Student: How does the starting design, a 63-residue minibinder, sit on its target, Peptidase S14?

Target: MSMQAPLLGPRDFEYPAIMLSGYVDHGMYLHFRNCLSSAPQQGLVVVEIATLGGDPEIARMMGEDIRFHSDLYPDRRLVFLGKTAVYSAGATFMSFFAAENRYLARGTRLMIHERIITRDIHLEGPLSTCIASLKATLHEIEASISIQNEGFANLILGSQVSMEELLNRAPENWYLEASEAQALGLIAAVI

Starting binder: SNNEILVSALMEVVREGIDVLNEISEKYKEISDDDIYIELTIRKLEDGDLSLDVEPWHDGIQL

Here is the predicted structure of the unmutated complex.
Amino acid sequence: MSMQAPLLGPRDFEYPAIMLSGYVDHGMYLHFRNCLSSAPQQGLVVVEIATLGGDPEIARMMGEDIRFHSDLYPDRRLVFLGKTAVYSAGATFMSFFAAENRYLARGTRLMIHERIITRDIHLEGPLSTCIASLKATLHEIEASISIQNEGFANLILGSQVSMEELLNRAPENWYLEASEAQALGLIAAVI
Amino acid sequence: SNNEILVSALMEVVREGIDVLNEISEKYKEISDDDIYIELTIRKLEDGDLSLDVEPWHDGIQL
């Protein structure tokens, strides 16, 4: 039997166990880790965040902790609550929660953008060195695409947003109001 | 995927760059790869296409 997580109401979000605000950086990560360790080990754990962005690798580190614990401990329901703004790295962090575990407070804005490097490439030196450098660059691009595609696939899974639509909008920064995100199926509900 | 149009194109051009460098190595196989100097640029053009420019040099002479 497959069961969907129960839909939560506003009272479930009254006292979030983990509250994050500001730039997504090492300090936020350390705070998040400490809070996750001390939060209830069973039942609902609300992770509240407000962020204008930050380091996408830190967002991934935090998100991997969410995924790891959610997979390992099904009796501990980790739930995302975005307040005010969930921009850039914040949206990356949100994508590691299953859609039924994502909520936005009324009036919150979500912003999704691409992380792939699009700069010009210039190399010079011995032929042997340049071959090695381009191969390394190709591997970096491949890894970046793989990570972004997985994150985007996780973000839109079960939603009305196609990968094509997402990839068309993300390069110019895609801003969504909380009600729009809900209507598209990117979050479970607005509270 | 992508930004698929740009990123697929970028990967394809980087792969093309590798192929061009290997072709230079084979064409000038009597010259050590350490002795051929490369200037390589991949640049996004205004129309969104990518350009690849490769200039091989040996002893100050463009090959």

Tutor: The structures and outcomes here are all computed predictions, with nothing measured. The binder's helix lays Val7, Leu10, Met11, Val14, Ile18 and Leu21 along a largely hydrophobic face of the target helix spanning Leu127 to Ile145. Alongside, binder Ile38, Leu40 and Ile42 pair through backbone hydrogen bonds with target Gly125, Leu123 and Ile121. A binder loop around Asp33 meets the start of the target helix.

Student: If E39I were the only difference from the start, would predicted binding remain the same?

Tutor: No, it would increase. Binder Glu39 sits on the pairing strand near target Glu124, another negative charge. Isoleucine rests against that glutamate, probably trading repulsion for packing. Contacts also change elsewhere, including a new backbone bond from binder Ile5 to target Ile117. This variant becomes the current lead.

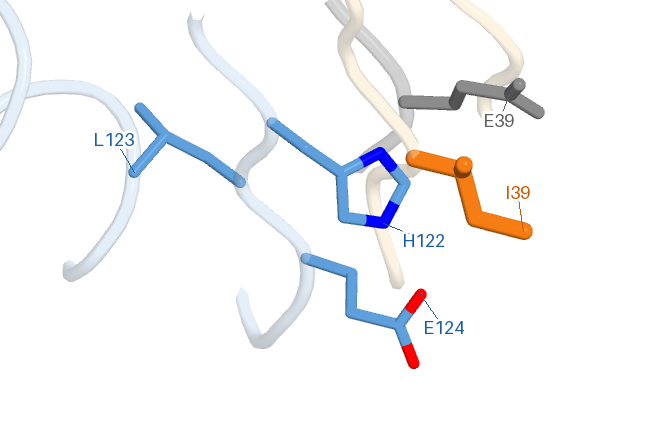
E39I near target His122, Leu123 and Glu124, with the old side chain gray, the new one orange and target residues blue. Only one of the repeated predictions is pictured each time, with dashes for its possible hydrogen bonds; only those that persist from model to model count as bonds in the text.

Student: Is I5F an upgrade over the current lead?

Tutor: Yes, it's a predicted upgrade. In the binder's first strand, both residues make the same backbone bond to target Ile117. Nearby, binder Asn3 gains a backbone bond to target Arg119, and binder Val7 one to target Glu114. Phenylalanine may help indirectly, by settling this segment against the target. The current lead now carries E39I and I5F.

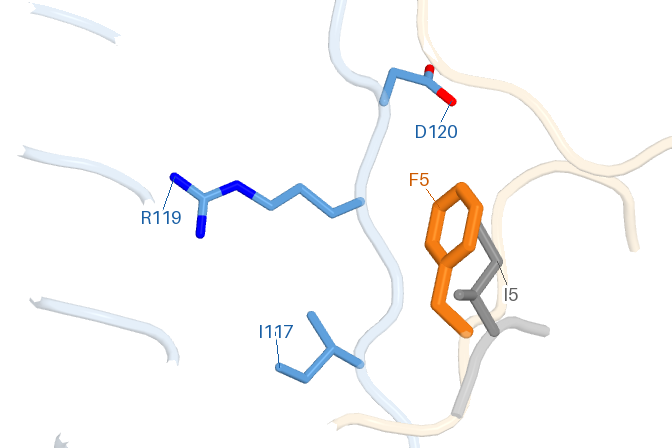
I5F with target Ile117, Arg119 and Asp120.

Student: How does the D49S variant fare against the target?

Tutor: It is predicted to fare about equally. Neither residue keeps a lasting target contact from the binder's third strand, which probably explains the indifference. The replacement is not kept.

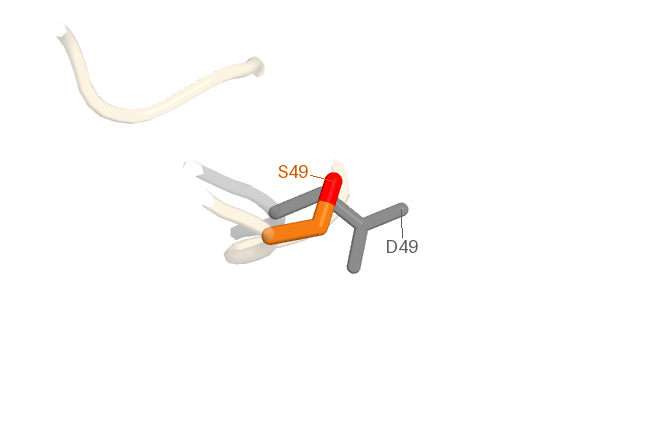
D49S, with no target residue close enough to draw.

Student: With I18L as the only change, would predicted binding hold steady?

Tutor: No, it would fall sharply. On the binder helix, Ile18 nestles against target Leu134, Lys135 and Leu138, while the leucine variant cannot be placed reliably. The two are equal in size, so the position of the branch may matter. Ile18 stays.

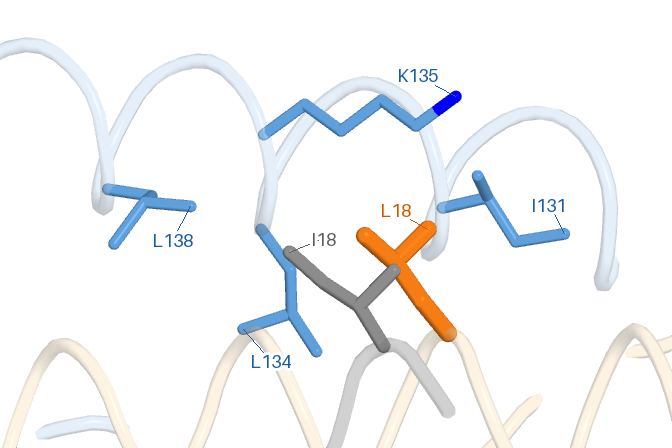
I18L laid onto the earlier pose, with target Ile131, Leu134, Lys135 and Leu138.

Student: Is F5K an upgrade?

Tutor: No, it's a large predicted downgrade. Lysine loses the backbone bond to target Ile117, and binder Asn3, Glu4 and Leu6 lose contacts too. Since phenylalanine and isoleucine both support that bond, this strand seems to sit better with a hydrophobic residue here. Phe5 stays.

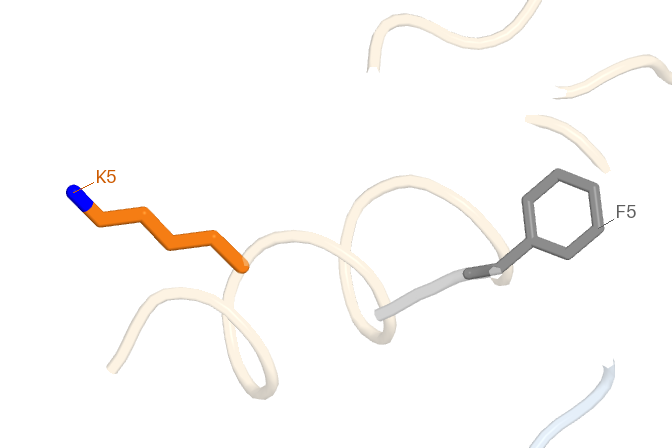
F5K, with the old binder laid onto the new pose and no target residue close enough to draw.

Student: Briefly, how does L40F compare with the current lead?

Tutor: It fares far worse in the prediction. Binder Leu40 pairs with the backbone of target Leu123, while its side chain touches both that residue and target Leu134. Phenylalanine leaves the binder's placement uncertain; its ring may be too bulky for the space between the target's strand and helix.

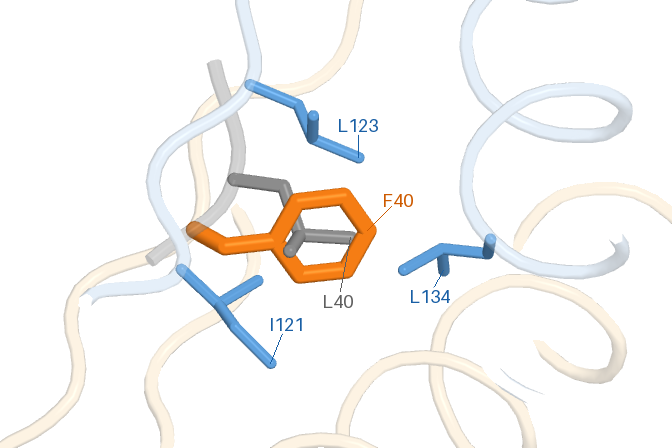
L40F laid onto the earlier pose, with target Ile121, Leu123 and Leu134.

Student: Would L21K alone leave predicted binding unchanged?

Tutor: No, it would decrease greatly. From the binder helix, Leu21 lies against target Leu127, Cys130 and Ile131. Lysine reaches the same residues, but the binder shifts and loses its backbone bonds to target Ile117 and Arg119. A charge is probably costly on this nonpolar patch.

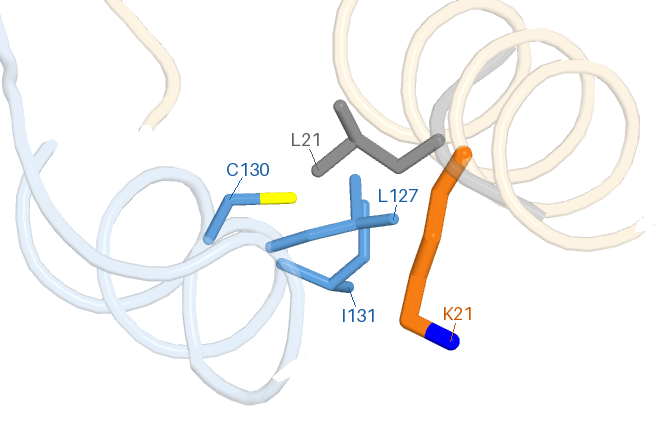
L21K with target Leu127, Cys130 and Ile131, the old binder laid onto the new pose.

Student: Does V7R upgrade the current lead?

Tutor: No, it's a steep computed downgrade. Val7, at the start of the binder helix, fits among target Glu114, Arg115, Ile117 and Ile145. Arginine forms a salt bridge with Glu114, but valine's backbone bonds to Glu114 and Arg115 disappear, as does binder Phe5's pairing. The long side chain seems to disrupt more than the salt bridge repays.

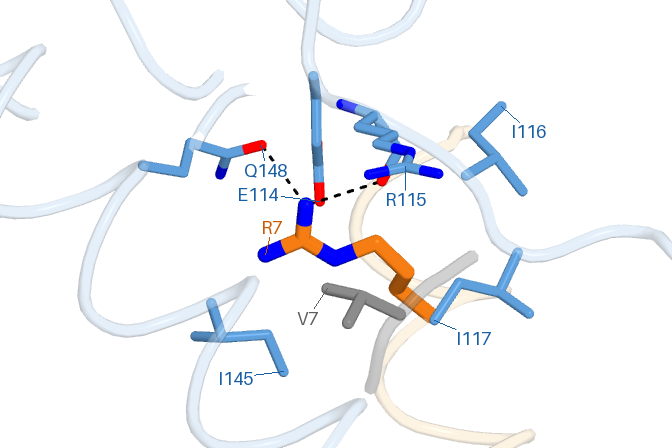
V7R with target Glu114, Arg115, Ile117 and Ile145, the old binder laid onto the new pose.

Student: How does the round with N3Y turn out?

Tutor: That variant is predicted to fare much worse. Asn3, in the binder's opening loop, bonds to the backbone of target Arg119 and touches target Asp120. Tyrosine yields no trustworthy arrangement, so contacts cannot explain the loss, though its bulk is a possible cause.

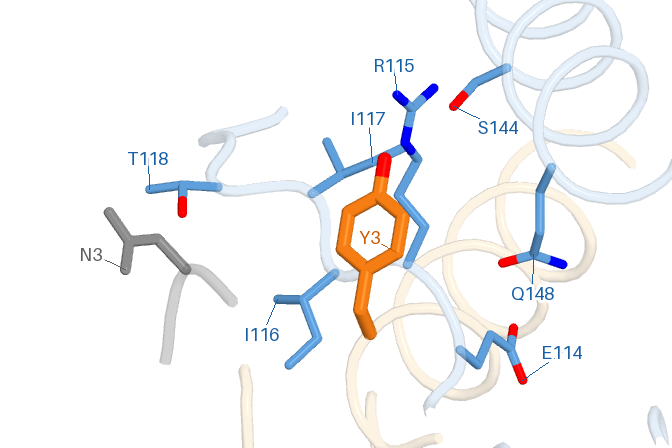
N3Y laid onto the earlier pose, with target Glu114 through Thr118, Ser144 and Gln148.

Student: If D34G were the only difference, would predicted binding remain the same?

Tutor: No, it would drop a long way. The binder's loop residue Asp34 hydrogen-bonds to target Ser128, and with glycine no dependable complex emerges. Either the lost bond or a more flexible loop could be responsible.

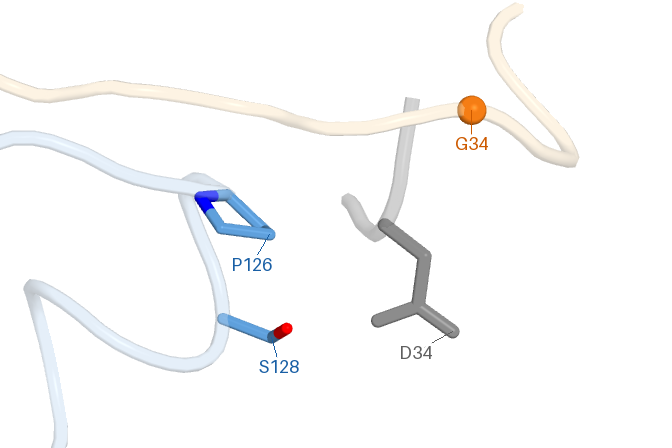
D34G laid onto the earlier pose, with target Pro126 and Ser128.

Student: Is V7W an upgrade for binding?

Tutor: No, it's a major predicted downgrade. Tryptophan reaches further, adding target Ile116, Ile141 and Ser144, yet lacks valine's backbone bonds to target Glu114 and Arg115. Arginine loses those too, suggesting that a small side chain lets the backbone come close.

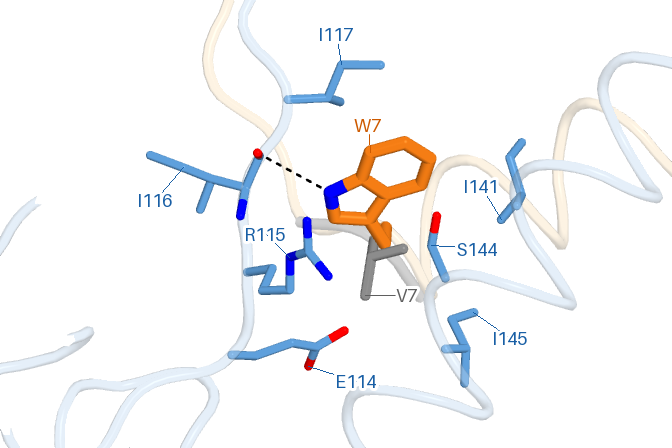
V7W with target Glu114 through Ile117, Ile141, Ser144 and Ile145.

Student: How does I38L fare?

Tutor: Far worse, as modelled. On the binder strand, Ile38 pairs with target Gly125 and leans on target Leu127 and Cys130. The leucine variant has no convincing placement. Isoleucine branches next to the backbone, which generally suits strands and may also fit this patch better.

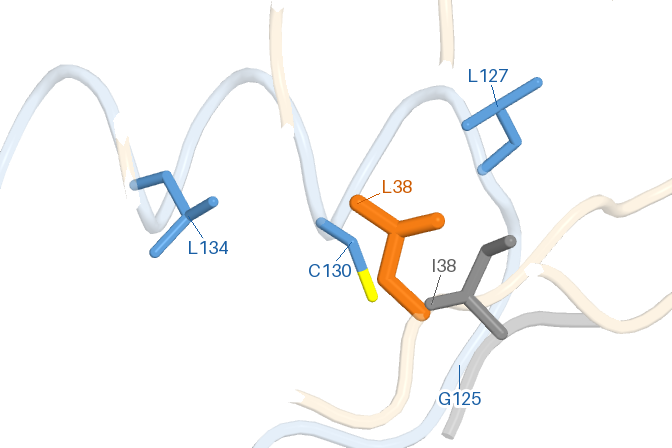
I38L laid onto the earlier pose, with target Gly125, Leu127, Cys130 and Leu134.

Student: Would predicted binding stay the same with just D34Q?

Tutor: Yes, about the same. Glutamine gives up the hydrogen bond to target Ser128 and only grazes that residue and target Pro126. The bond therefore looks dispensable, making flexibility the likelier explanation for glycine's result.

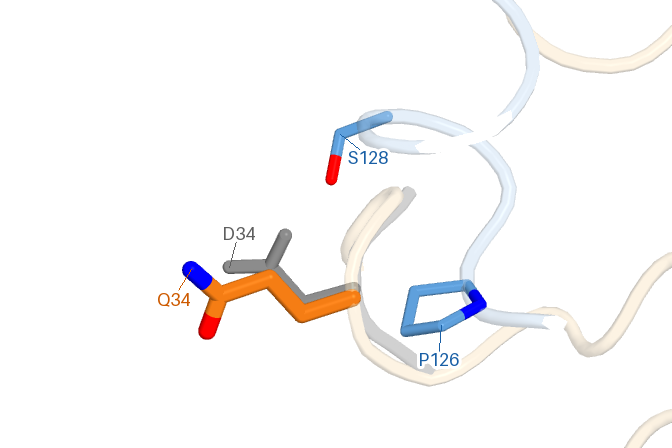
D34Q with target Pro126 and Ser128.

Student: Is D33N an upgrade?

Tutor: No, it's a predicted sideways move. In this binder loop, both residues touch target Leu127 and Ser128 and bond to their backbone, so the charge appears unnecessary. The current lead still carries only E39I and I5F.

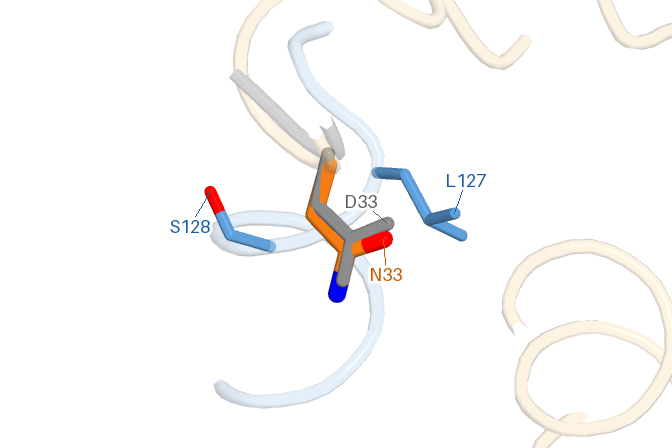
D33N with target Leu127 and Ser128.

Student: How does Y37N fare beside the current lead?

Tutor: It is predicted to fare better. On the binder strand, Tyr37 lies against target Glu124 and Gly125, whereas asparagine just brushes target Gly125 and Pro126. The contacts don't explain the gain. This replacement joins the current lead.

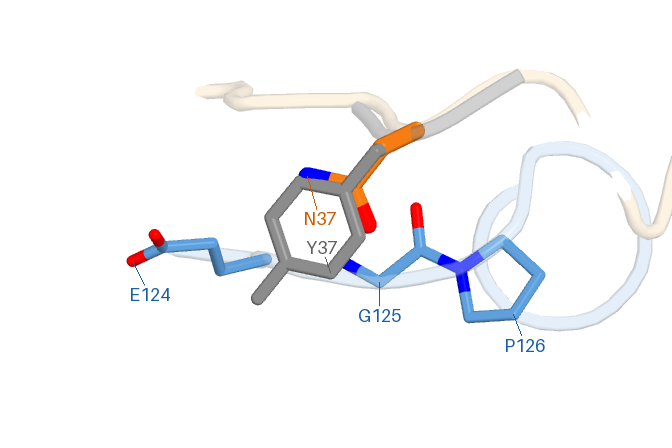
Y37N with target Glu124, Gly125 and Pro126.

Student: If L40V were the only change to that design, would predicted binding remain the same?

Tutor: No, it would decrease. Valine keeps the backbone pairing with target Leu123 but loses the side-chain packing against it and target Leu134. With valine apparently too short and phenylalanine too bulky, binder Leu40 stays.

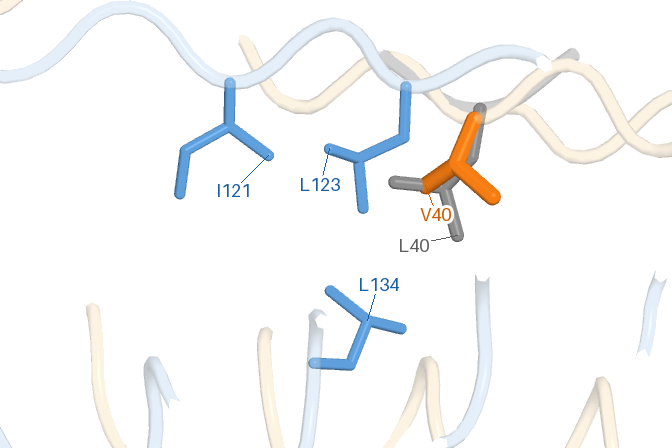
L40V with target Ile121, Leu123 and Leu134.

Student: Which design is best overall?

Tutor: The one carrying E39I, I5F and Y37N. It is predicted to bind far better than the start, with a confidently modelled interface.

Final binder: SNNEFLVSALMEVVREGIDVLNEISEKYKEISDDDINIILTIRKLEDGDLSLDVEPWHDGIQL

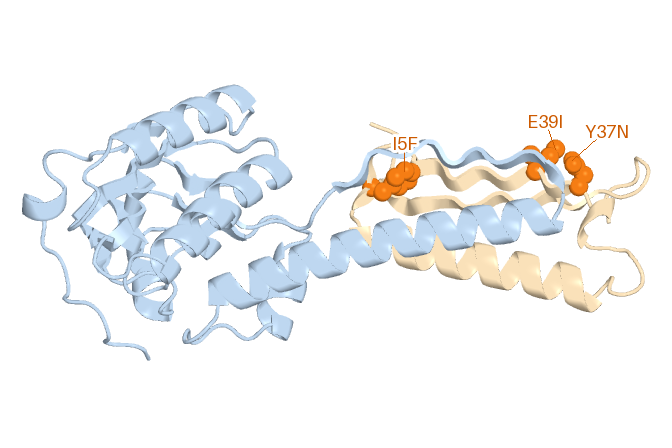
The final complex, with the target pale blue, the binder pale orange and side chains that differ from the start as orange spheres.

Student: What does this target want from a binder?

Tutor: The predictions favor hydrophobic packing along the target helix, together with backbone pairing to target Ile117 through Gly125. On the binder helix, they favor small Val7, isoleucine at 18 and nonpolar Leu21. Binder Leu10, Met11 and Val14 complete that face, and Arg15 forms a salt bridge with target Glu142, though no round tests these.

On the binder strands, they favor aromatic Phe5, isoleucine at 38, medium-sized Leu40, asparagine over tyrosine at 37, and uncharged Ile39 beside target Glu124. Binder positions 33, 34 and 49 tolerate the polar replacements tried.

They disfavor a negative charge at binder position 39, positive charges at 5, 7 and 21, large rings at 3, 7 and 40, and glycine at 34. Shape appears to count as well, since even exchanging isoleucine for leucine at 18 or 38 carries a large predicted cost.